# Shaping a minibinder for General stress protein 69

A tryptophan, with its broad indole ring, is the most distinctive residue at this site on the bacterial target, General stress protein 69. Near it lie a strand with backbone available for pairing and a patch of greasy side chains.

Target sequence: MQYVKLGHSGLEVSPICIGCMGFGDPALGHPRWSLDEEASRSLIRHALEGGINFFDTANLYSNGNSEEIVGRALRDFVNRDSVVIATKLCAPMHNGPNAFGLSRKTIMTEVDHSLRRLGTDYIDLYQIHRRDQTTPWEETLEALHDLVKAGKVRYLGASSMMAWEFAKALHLQRTNGWTRFISMQDNYNLLAREEEREMLPLCADEGVQTVVYSPLARGRLARPWGTTTRRSETEPAGAEQNEATAAAD

Starting binder, 71 residues: GVRIERITDDSGREYYEITMPFKKINLILVVDAETGRRVEAVVTFKDSGVEIYINPEASEEELAEAVRLFN

The two are predicted to dock like this:
Amino acid sequence: MQYVKLGHSGLEVSPICIGCMGFGDPALGHPRWSLDEEASRSLIRHALEGGINFFDTANLYSNGNSEEIVGRALRDFVNRDSVVIATKLCAPMHNGPNAFGLSRKTIMTEVDHSLRRLGTDYIDLYQIHRRDQTTPWEETLEALHDLVKAGKVRYLGASSMMAWEFAKALHLQRTNGWTRFISMQDNYNLLAREEEREMLPLCADEGVQTVVYSPLARGRLARPWGTTTRRSETEPAGAEQNEATAAAD
Amino acid sequence: GVRIERITDDSGREYYEITMPFKKINLILVVDAETGRRVEAVVTFKDSGVEIYINPEASEEELAEAVRLFN
Repeated sequence: MQYVKLGHSGLEVSPICIGCMGFGDPALGHPRWSLDEEASRSLIRHALEGGINFFDTANLYSNGNSEEIVGRALRDFVNRDSVVIATKLCAPMHNGPNAFGLSRKTIMTEVDHSLRRLGTDYIDLYQIHRRDQTTPWEETLEALHDLVKAGKVRYLGASSMMAWEFAKALHLQRTNGWTRFISMQDNYNLLAREEEREMLPLCADEGVQTVVYSPLARGRLARPWGTTTRRSETEPAGAEQNEATAAAD
Repeated sequence: GVRIERITDDSGREYYEITMPFKKINLILVVDAETGRRVEAVVTFKDSGVEIYINPEASEEELAEAVRLFN
């Protein structure tokens, strides 16, 4: 297996990444197709034996259970420094104020919760699940930079936003000397809009690694924006915006 | 067998979704119909919701490796 640099960075990852959204206890109200911990650990071990070092989870996935499973399995199977753990924040983890979004308070709170669930003192790639338009970019970006300087996070990634929003973020990071994003996990619905076709050229110009996630492959391409995930009948409402629409044939 | 579906988004942009079934998994590729560029590569398991993301710029050899590892 050939390892590749993630975007314009020194971080080496396998070109194959394990999506950990489906890890979680089915008895906790997760989709019935979810893998419990034993099955999830078996898959993680198999991936590691195949030379995969890249694992992508999120705080939202199975209400934190995905992060817990990933953390335990990797701690049991390998040294921490041999793997790249990516996780995400933005979606609410509780009911109440400061649960949703990317304010400084929510970022500082949720990173510590993720570190505890993962059972580690750092995250390799910390990704914002989507743009929080209710928080000034400067507040979000400086808070993320502070996490890197504090040693809680090594690299930053973005997901699901318009190209002009991402270009503004990259500009603000550059002009303020803040840690810049090295990856963009983009929703294909945003790529498909004429005004969003700019994201791929922007990422190429800026040396940002793109990952276009599952919404394109699972029935979302012919639907209006806002359609639930490809597993909407098997996922809790509001879990993820990662579905693709199927074209009519 | 291999399925090819034409996908049209709400802006009229077209893609081809190519589903290659294997014993335990599907390999799904999405290709921009105008440019021919691959924009998504994913392995899905037939019996769970687990997804394996593959770099869209992965070579055919790297795609085959993903199939070999998980099928």

The structures and binding effects that follow are plausible, but all are computed and none is measured.

At the start, the binder's fifth strand pairs with the target's Cys17 and Gly19, the preceding loop meets the target's Trp33, and the helix sets Phe70 among the target's Ile18, Leu43, His46 and Ile52. Mutations are always in the binder. Each mutant is compared with the parent, the best design up to that point.

## 1. E40S

Q: What happens when a glutamate in the fourth strand shrinks to serine?

A: The mutant comes out ahead in the prediction and becomes the parent. Glu40 hydrogen-bonds to the target's Leu216 backbone, whereas Ser40 nestles against Val212. Binder Val39 and Tyr53 gain contacts with the target's Leu200 and Val211, and binder Arg13 leaves the like-charged target Arg197. A small, neutral side chain may let the sheet settle closer.

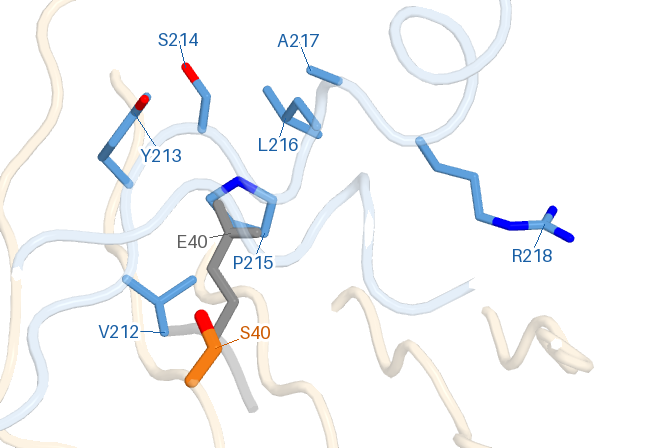
E40S near the target's Val212 and Leu216, with the old side chain gray, the new one orange and target residues blue. In every panel, a dashed line is a polar contact in that particular model; the text follows the consensus of the predictions, so the two can differ.

## 2. D9G+Y53P

Q: How do glycine in the first strand and proline in the fifth fare?

A: Predicted affinity is lower, so the parent stays. Gly9 keeps little of the aspartate's contact with the target's Ala192. Pro53 retains a backbone bond to the target's Cys17 but loses the tyrosine's contact with Gly19. Proline has no amide hydrogen and generally suits strands poorly, though either mutation could be responsible.

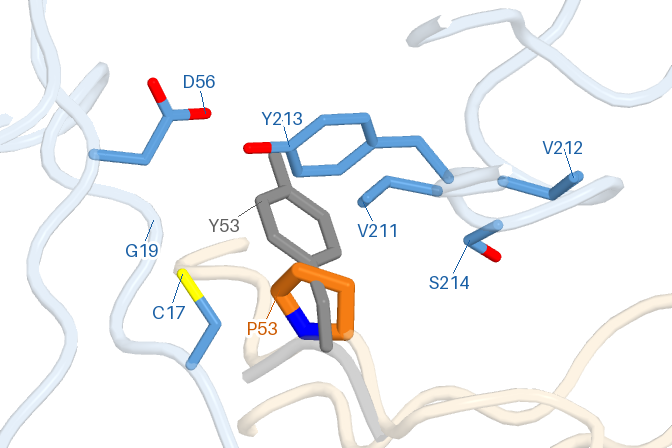
Y53P beside the target's Cys17, Gly19 and Tyr213.

## 3. E51K+I52Y

Q: What follows from a charge reversal and a new ring, side by side in the fifth strand?

A: The pair is predicted to destabilize the complex severely and is dropped. In the parent, Glu51 hydrogen-bonds to the target's Gly19 and Ser214, while binder Ile52 rests on target Ile18. The mutant cannot be placed reliably. Tyrosine may be too bulky here, but its effect is not separated from the lysine's.

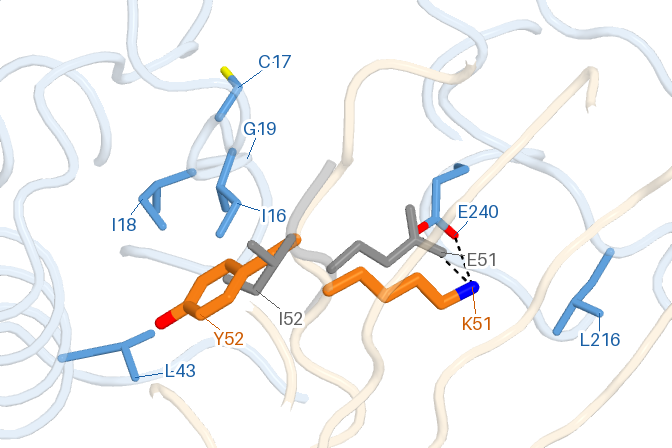
E51K+I52Y near the target's Cys17, Ile18 and Gly19.

## 4. G49F

Q: What does phenylalanine do in the loop before the fifth strand?

A: Predicted affinity is about the same, and the parent stays. Gly49 only grazes the target's Trp33. Phe49 lies against Trp33 and His30 and makes a backbone bond with Trp33. The new contacts look attractive, yet they bring no clear gain.

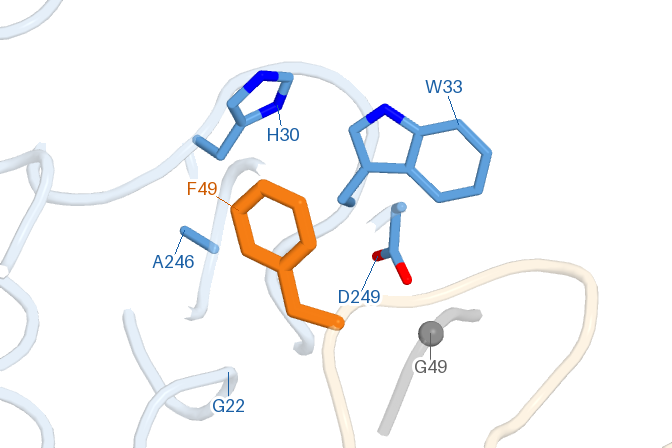
G49F with the target's His30 and Trp33.

## 5. Y53F

Q: Does the fifth strand's tyrosine need its hydroxyl?

A: Removing it is predicted to be harmless, though not an advance, so tyrosine stays. Phe53 keeps the backbone bond to the target's Cys17 and still covers Cys17, Gly19, Val211 and Tyr213. The ring and backbone appear to do the work.

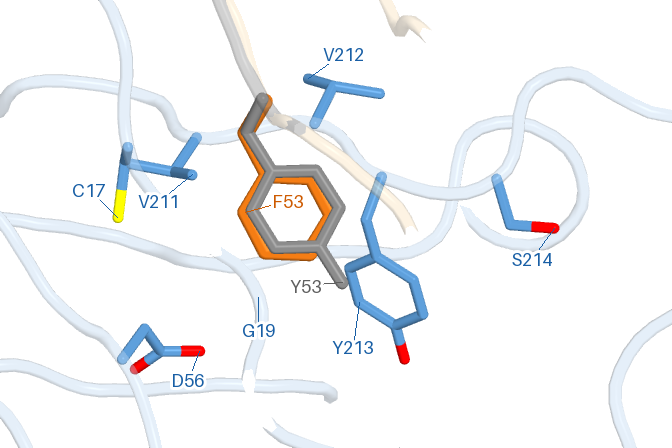
Y53F among the target's Cys17, Gly19, Val211 and Tyr213.

## 6. F45W

Q: How does a larger aromatic ring fare in the fourth strand?

A: This mutant falls behind in the prediction and is set aside. Both Phe45 and Trp45 lean on the target's Leu43, so the contacts do not explain the loss. The indole may simply be harder to accommodate.

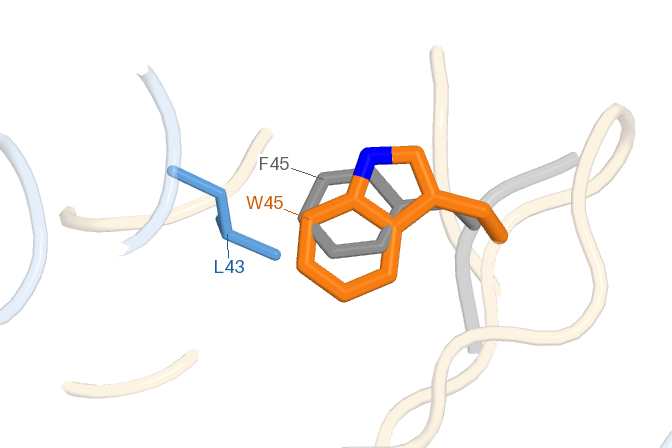
F45W next to the target's Leu43.

## 7. E51R+E65G

Q: What if the fifth strand takes an arginine and the helix a glycine?

A: The prediction hardly moves, and neither is kept. Arg51 preserves the backbone bond to the target's Gly19 but gives up the glutamate's bonds to Ser214. Gly65 loses faint contacts with the target's Met1 and Gly50. Positive charge at position 51 can evidently be tolerated, which casts suspicion on the tyrosine in mutant 3 without proving the case.

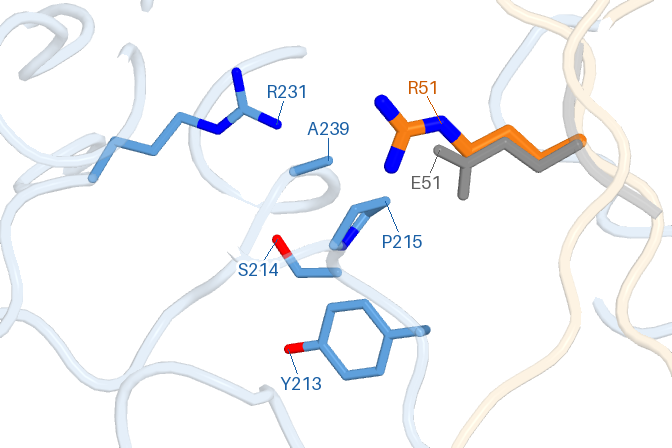
E51R near the target's Tyr213, Ser214 and Pro215.

## 8. I52S+F70V

Q: What comes of trimming side chains in both the fifth strand and the helix?

A: Predicted affinity is far lower, and the parent stays. Ser52 still touches the target's Ile18, but with a small polar group. Val70 loses the phenylalanine's reach to the target's Ile18 and Leu43, and the binder shifts position. Both mutations remove hydrophobic bulk from the same patch, probably leaving it underfilled.

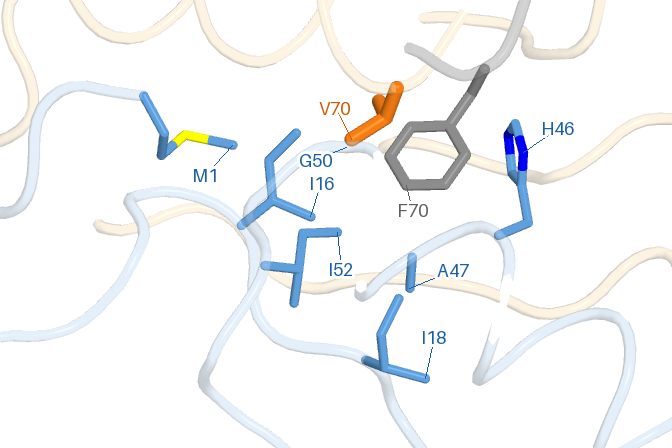
F70V with the target's Ile18, His46, Gly50 and Ile52.

## 9. G49P+E62T

Q: How do proline in the loop and threonine in the helix fare together?

A: They are predicted to stabilize the complex, and this mutant becomes the parent. Pro49 sits against the target's Trp33 and Leu35, where glycine made scant contact. Thr62 keeps the glutamate's contact with the target's Pro15 and adds Ile16. Proline may stiffen the loop, and threonine's methyl may suit its nonpolar neighbours, but neither is tested alone.

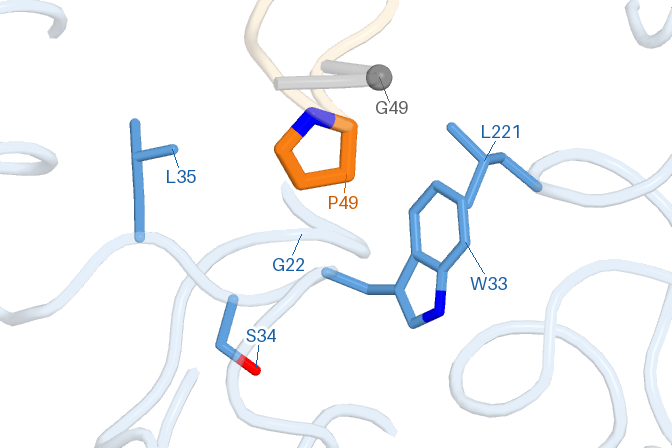
G49P beside the target's Trp33 and Leu35.

## 10. E65K

Q: Does reversing a charge on the helix matter?

A: The swap is predicted to be neutral and is not kept. Lys65 touches the target's Met1 just as Glu65 does, suggesting that this contact is indifferent to charge. Binder Ile7 trades the target's Leu216 for Tyr188.

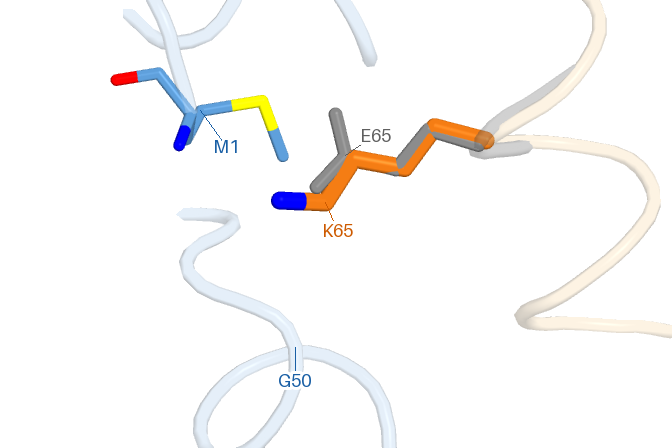
E65K near the target's Met1 and Gly50.

## 11. Y15V

Q: What happens when the second strand's tyrosine becomes valine?

A: The mutant draws level in the prediction, and Tyr15 stays. Valine still reaches the target's Tyr188, so a modest hydrophobic group seems sufficient.

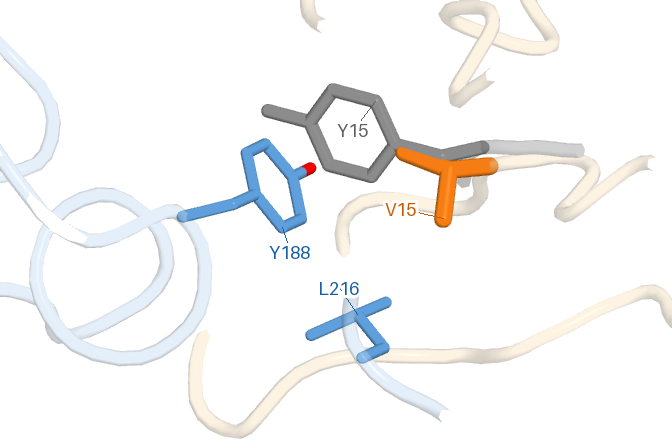
Y15V with the target's Tyr188 and Leu216.

## 12. E17M+E65Q

Q: What about neutralizing glutamates in the second strand and the helix?

A: Predicted affinity is essentially unchanged, so the parent stands. Met17 takes over the contact with the target's Leu216, and Gln65 the one with Met1. Methionine looks a natural partner for leucine, but binder Ile7 loses its own contact with Leu216, perhaps offsetting any benefit.

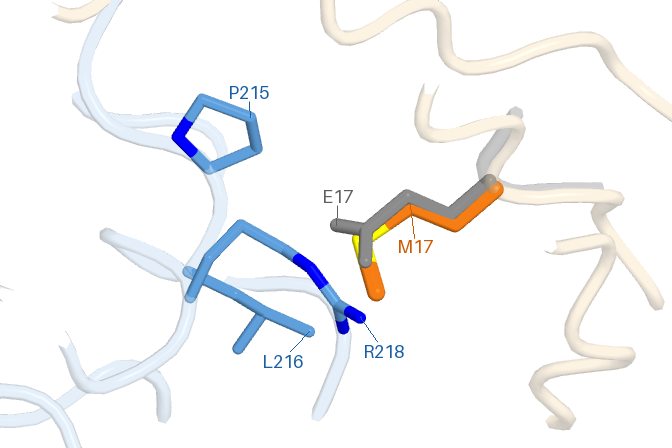
E17M near the target's Pro215, Leu216 and Arg218.

## 13. D10E

Q: Does lengthening an acid in the loop after the first strand make a difference?

A: The prediction shows no real difference, and aspartate stays. Asp10 brushes the target's Ala192 and Arg193, while Glu10 approaches the like-charged Glu194. Any repulsion seems mild, perhaps because water screens it at this edge.

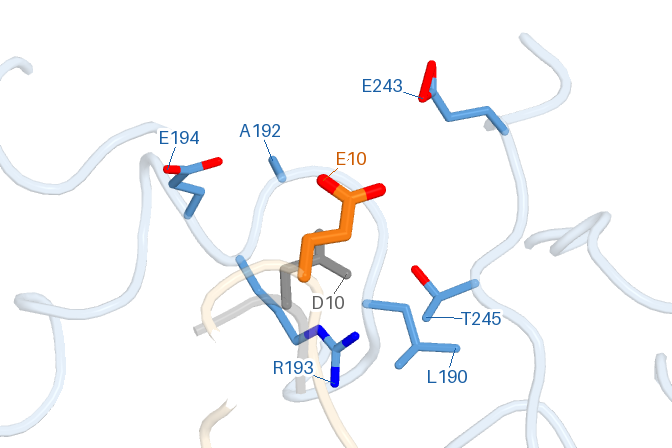
D10E near the target's Ala192, Arg193 and Glu194.

## 14. S48I+V50N

Q: What if the loop gains a greasy residue on one side of its proline and a polar one on the other?

A: The pair is predicted to be harmless but no help, and is not kept. Ile48 rests on the target's Leu35, which serine hardly reached. Asn50 keeps the valine's contacts with the target's Phe23 and Leu43, exchanging Leu35 for Gly22. Coverage of Leu35 thus passes between binder residues.

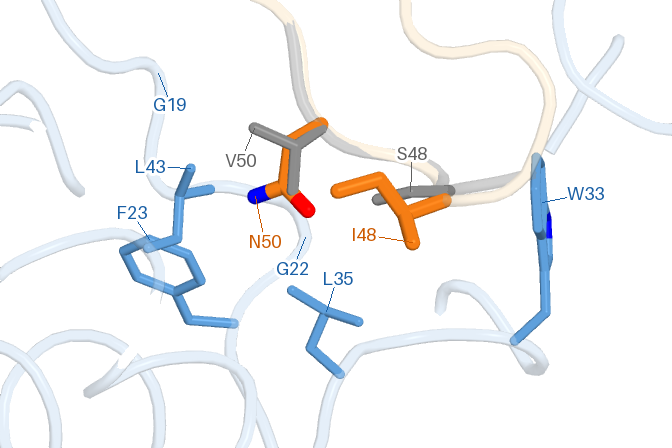
S48I+V50N among the target's Gly22, Phe23, Leu35 and Leu43.

## 15. E65D

Q: How does a shorter acid do on the helix?

A: It ties with the parent in the prediction, and glutamate stays. Asp65 has no lasting contact with the target, so touching Met1 appears dispensable.

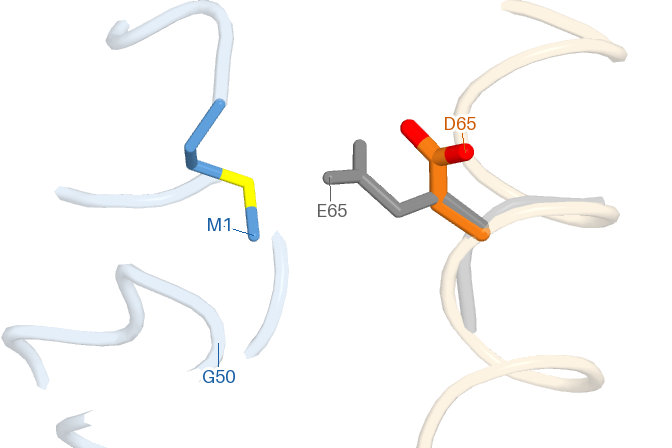
E65D near the target's Met1 and Gly50.

## 16. S48I

Q: What does the loop isoleucine do by itself?

A: Predicted affinity again holds steady, and serine stays. Ile48 gains the target's Leu35, but binder Val50 lets go of it. Comparison with mutant 14 suggests that V50N costs little, rather than hiding a gain from isoleucine.

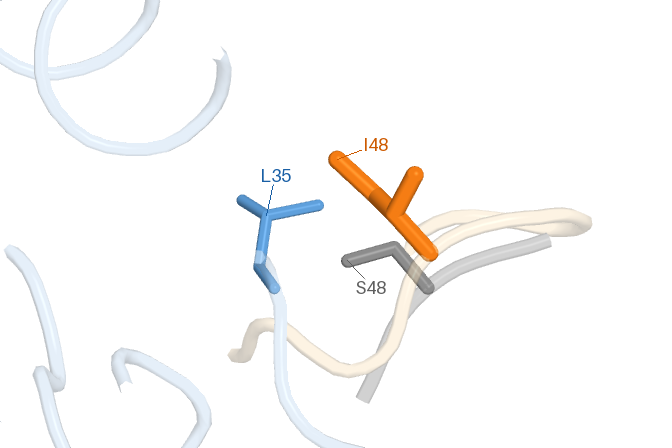
S48I against the target's Leu35.

## 17. I7S+I54E

Q: What happens when isoleucines in the first and fifth strands turn polar?

A: The change is predicted to be very harmful and is discarded. In the parent, Ile7 touches the target's Leu216 and Ile54 skims Pro15 and Ile16. The mutant has no trustworthy bound arrangement. Other mutants lose Ile7's contact with Leu216 harmlessly, so a charge beside nonpolar residues, or a disturbed binder fold, may be a likelier cause.

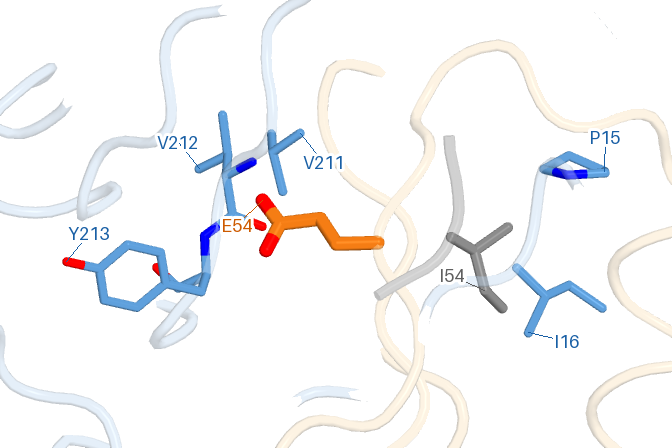
I54E, with the mutant laid onto the parent's pose, near the target's Pro15, Ile16 and Val212.

## What this target wants from a binder

The best design overall is mutant 9, carrying E40S+G49P+E62T, and it comes out far ahead of the start in the prediction.

Final binder: GVRIERITDDSGREYYEITMPFKKINLILVVDAETGRRVSAVVTFKDSPVEIYINPEASEETLAEAVRLFN

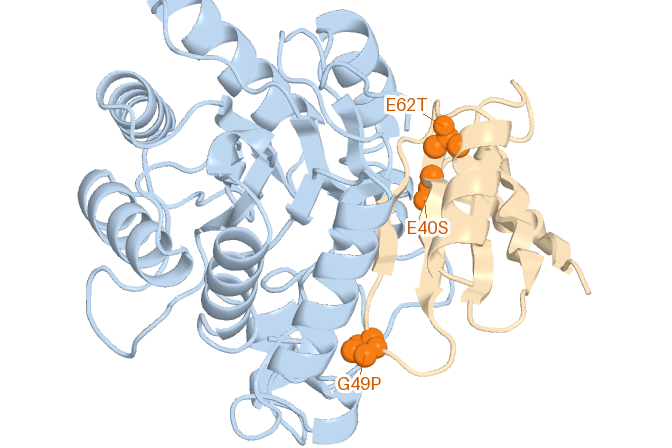
The final complex, with the target pale blue, the binder pale orange and side chains that differ from the start as orange spheres.

The predictions favor a binder whose residues 51, 53 and 55 pair through their backbones with the target's Gly19, Cys17 and Pro15. Position 53 suits an aromatic ring, with or without a hydroxyl. Binder Ile52 and Phe70 cover the hydrophobic patch around the target's Ile18, and phenylalanine is preferred to tryptophan at position 45.

They also favor a small, neutral serine at position 40, against the target's Val212. Proline at 49, by the target's Trp33 and Leu35, and threonine at 62, by its Pro15 and Ile16, are supported as a pair. Binder positions 10, 15, 17, 48, 50 and 65 tolerate the substitutions tried, and extra contact alone does not ensure a predicted gain.

The changes to avoid are proline at 53, a much larger or a polar residue at 52, a smaller one at 70, and polar replacements at 7 and 54. Each of these warnings rests on a double mutant, so individual blame remains uncertain.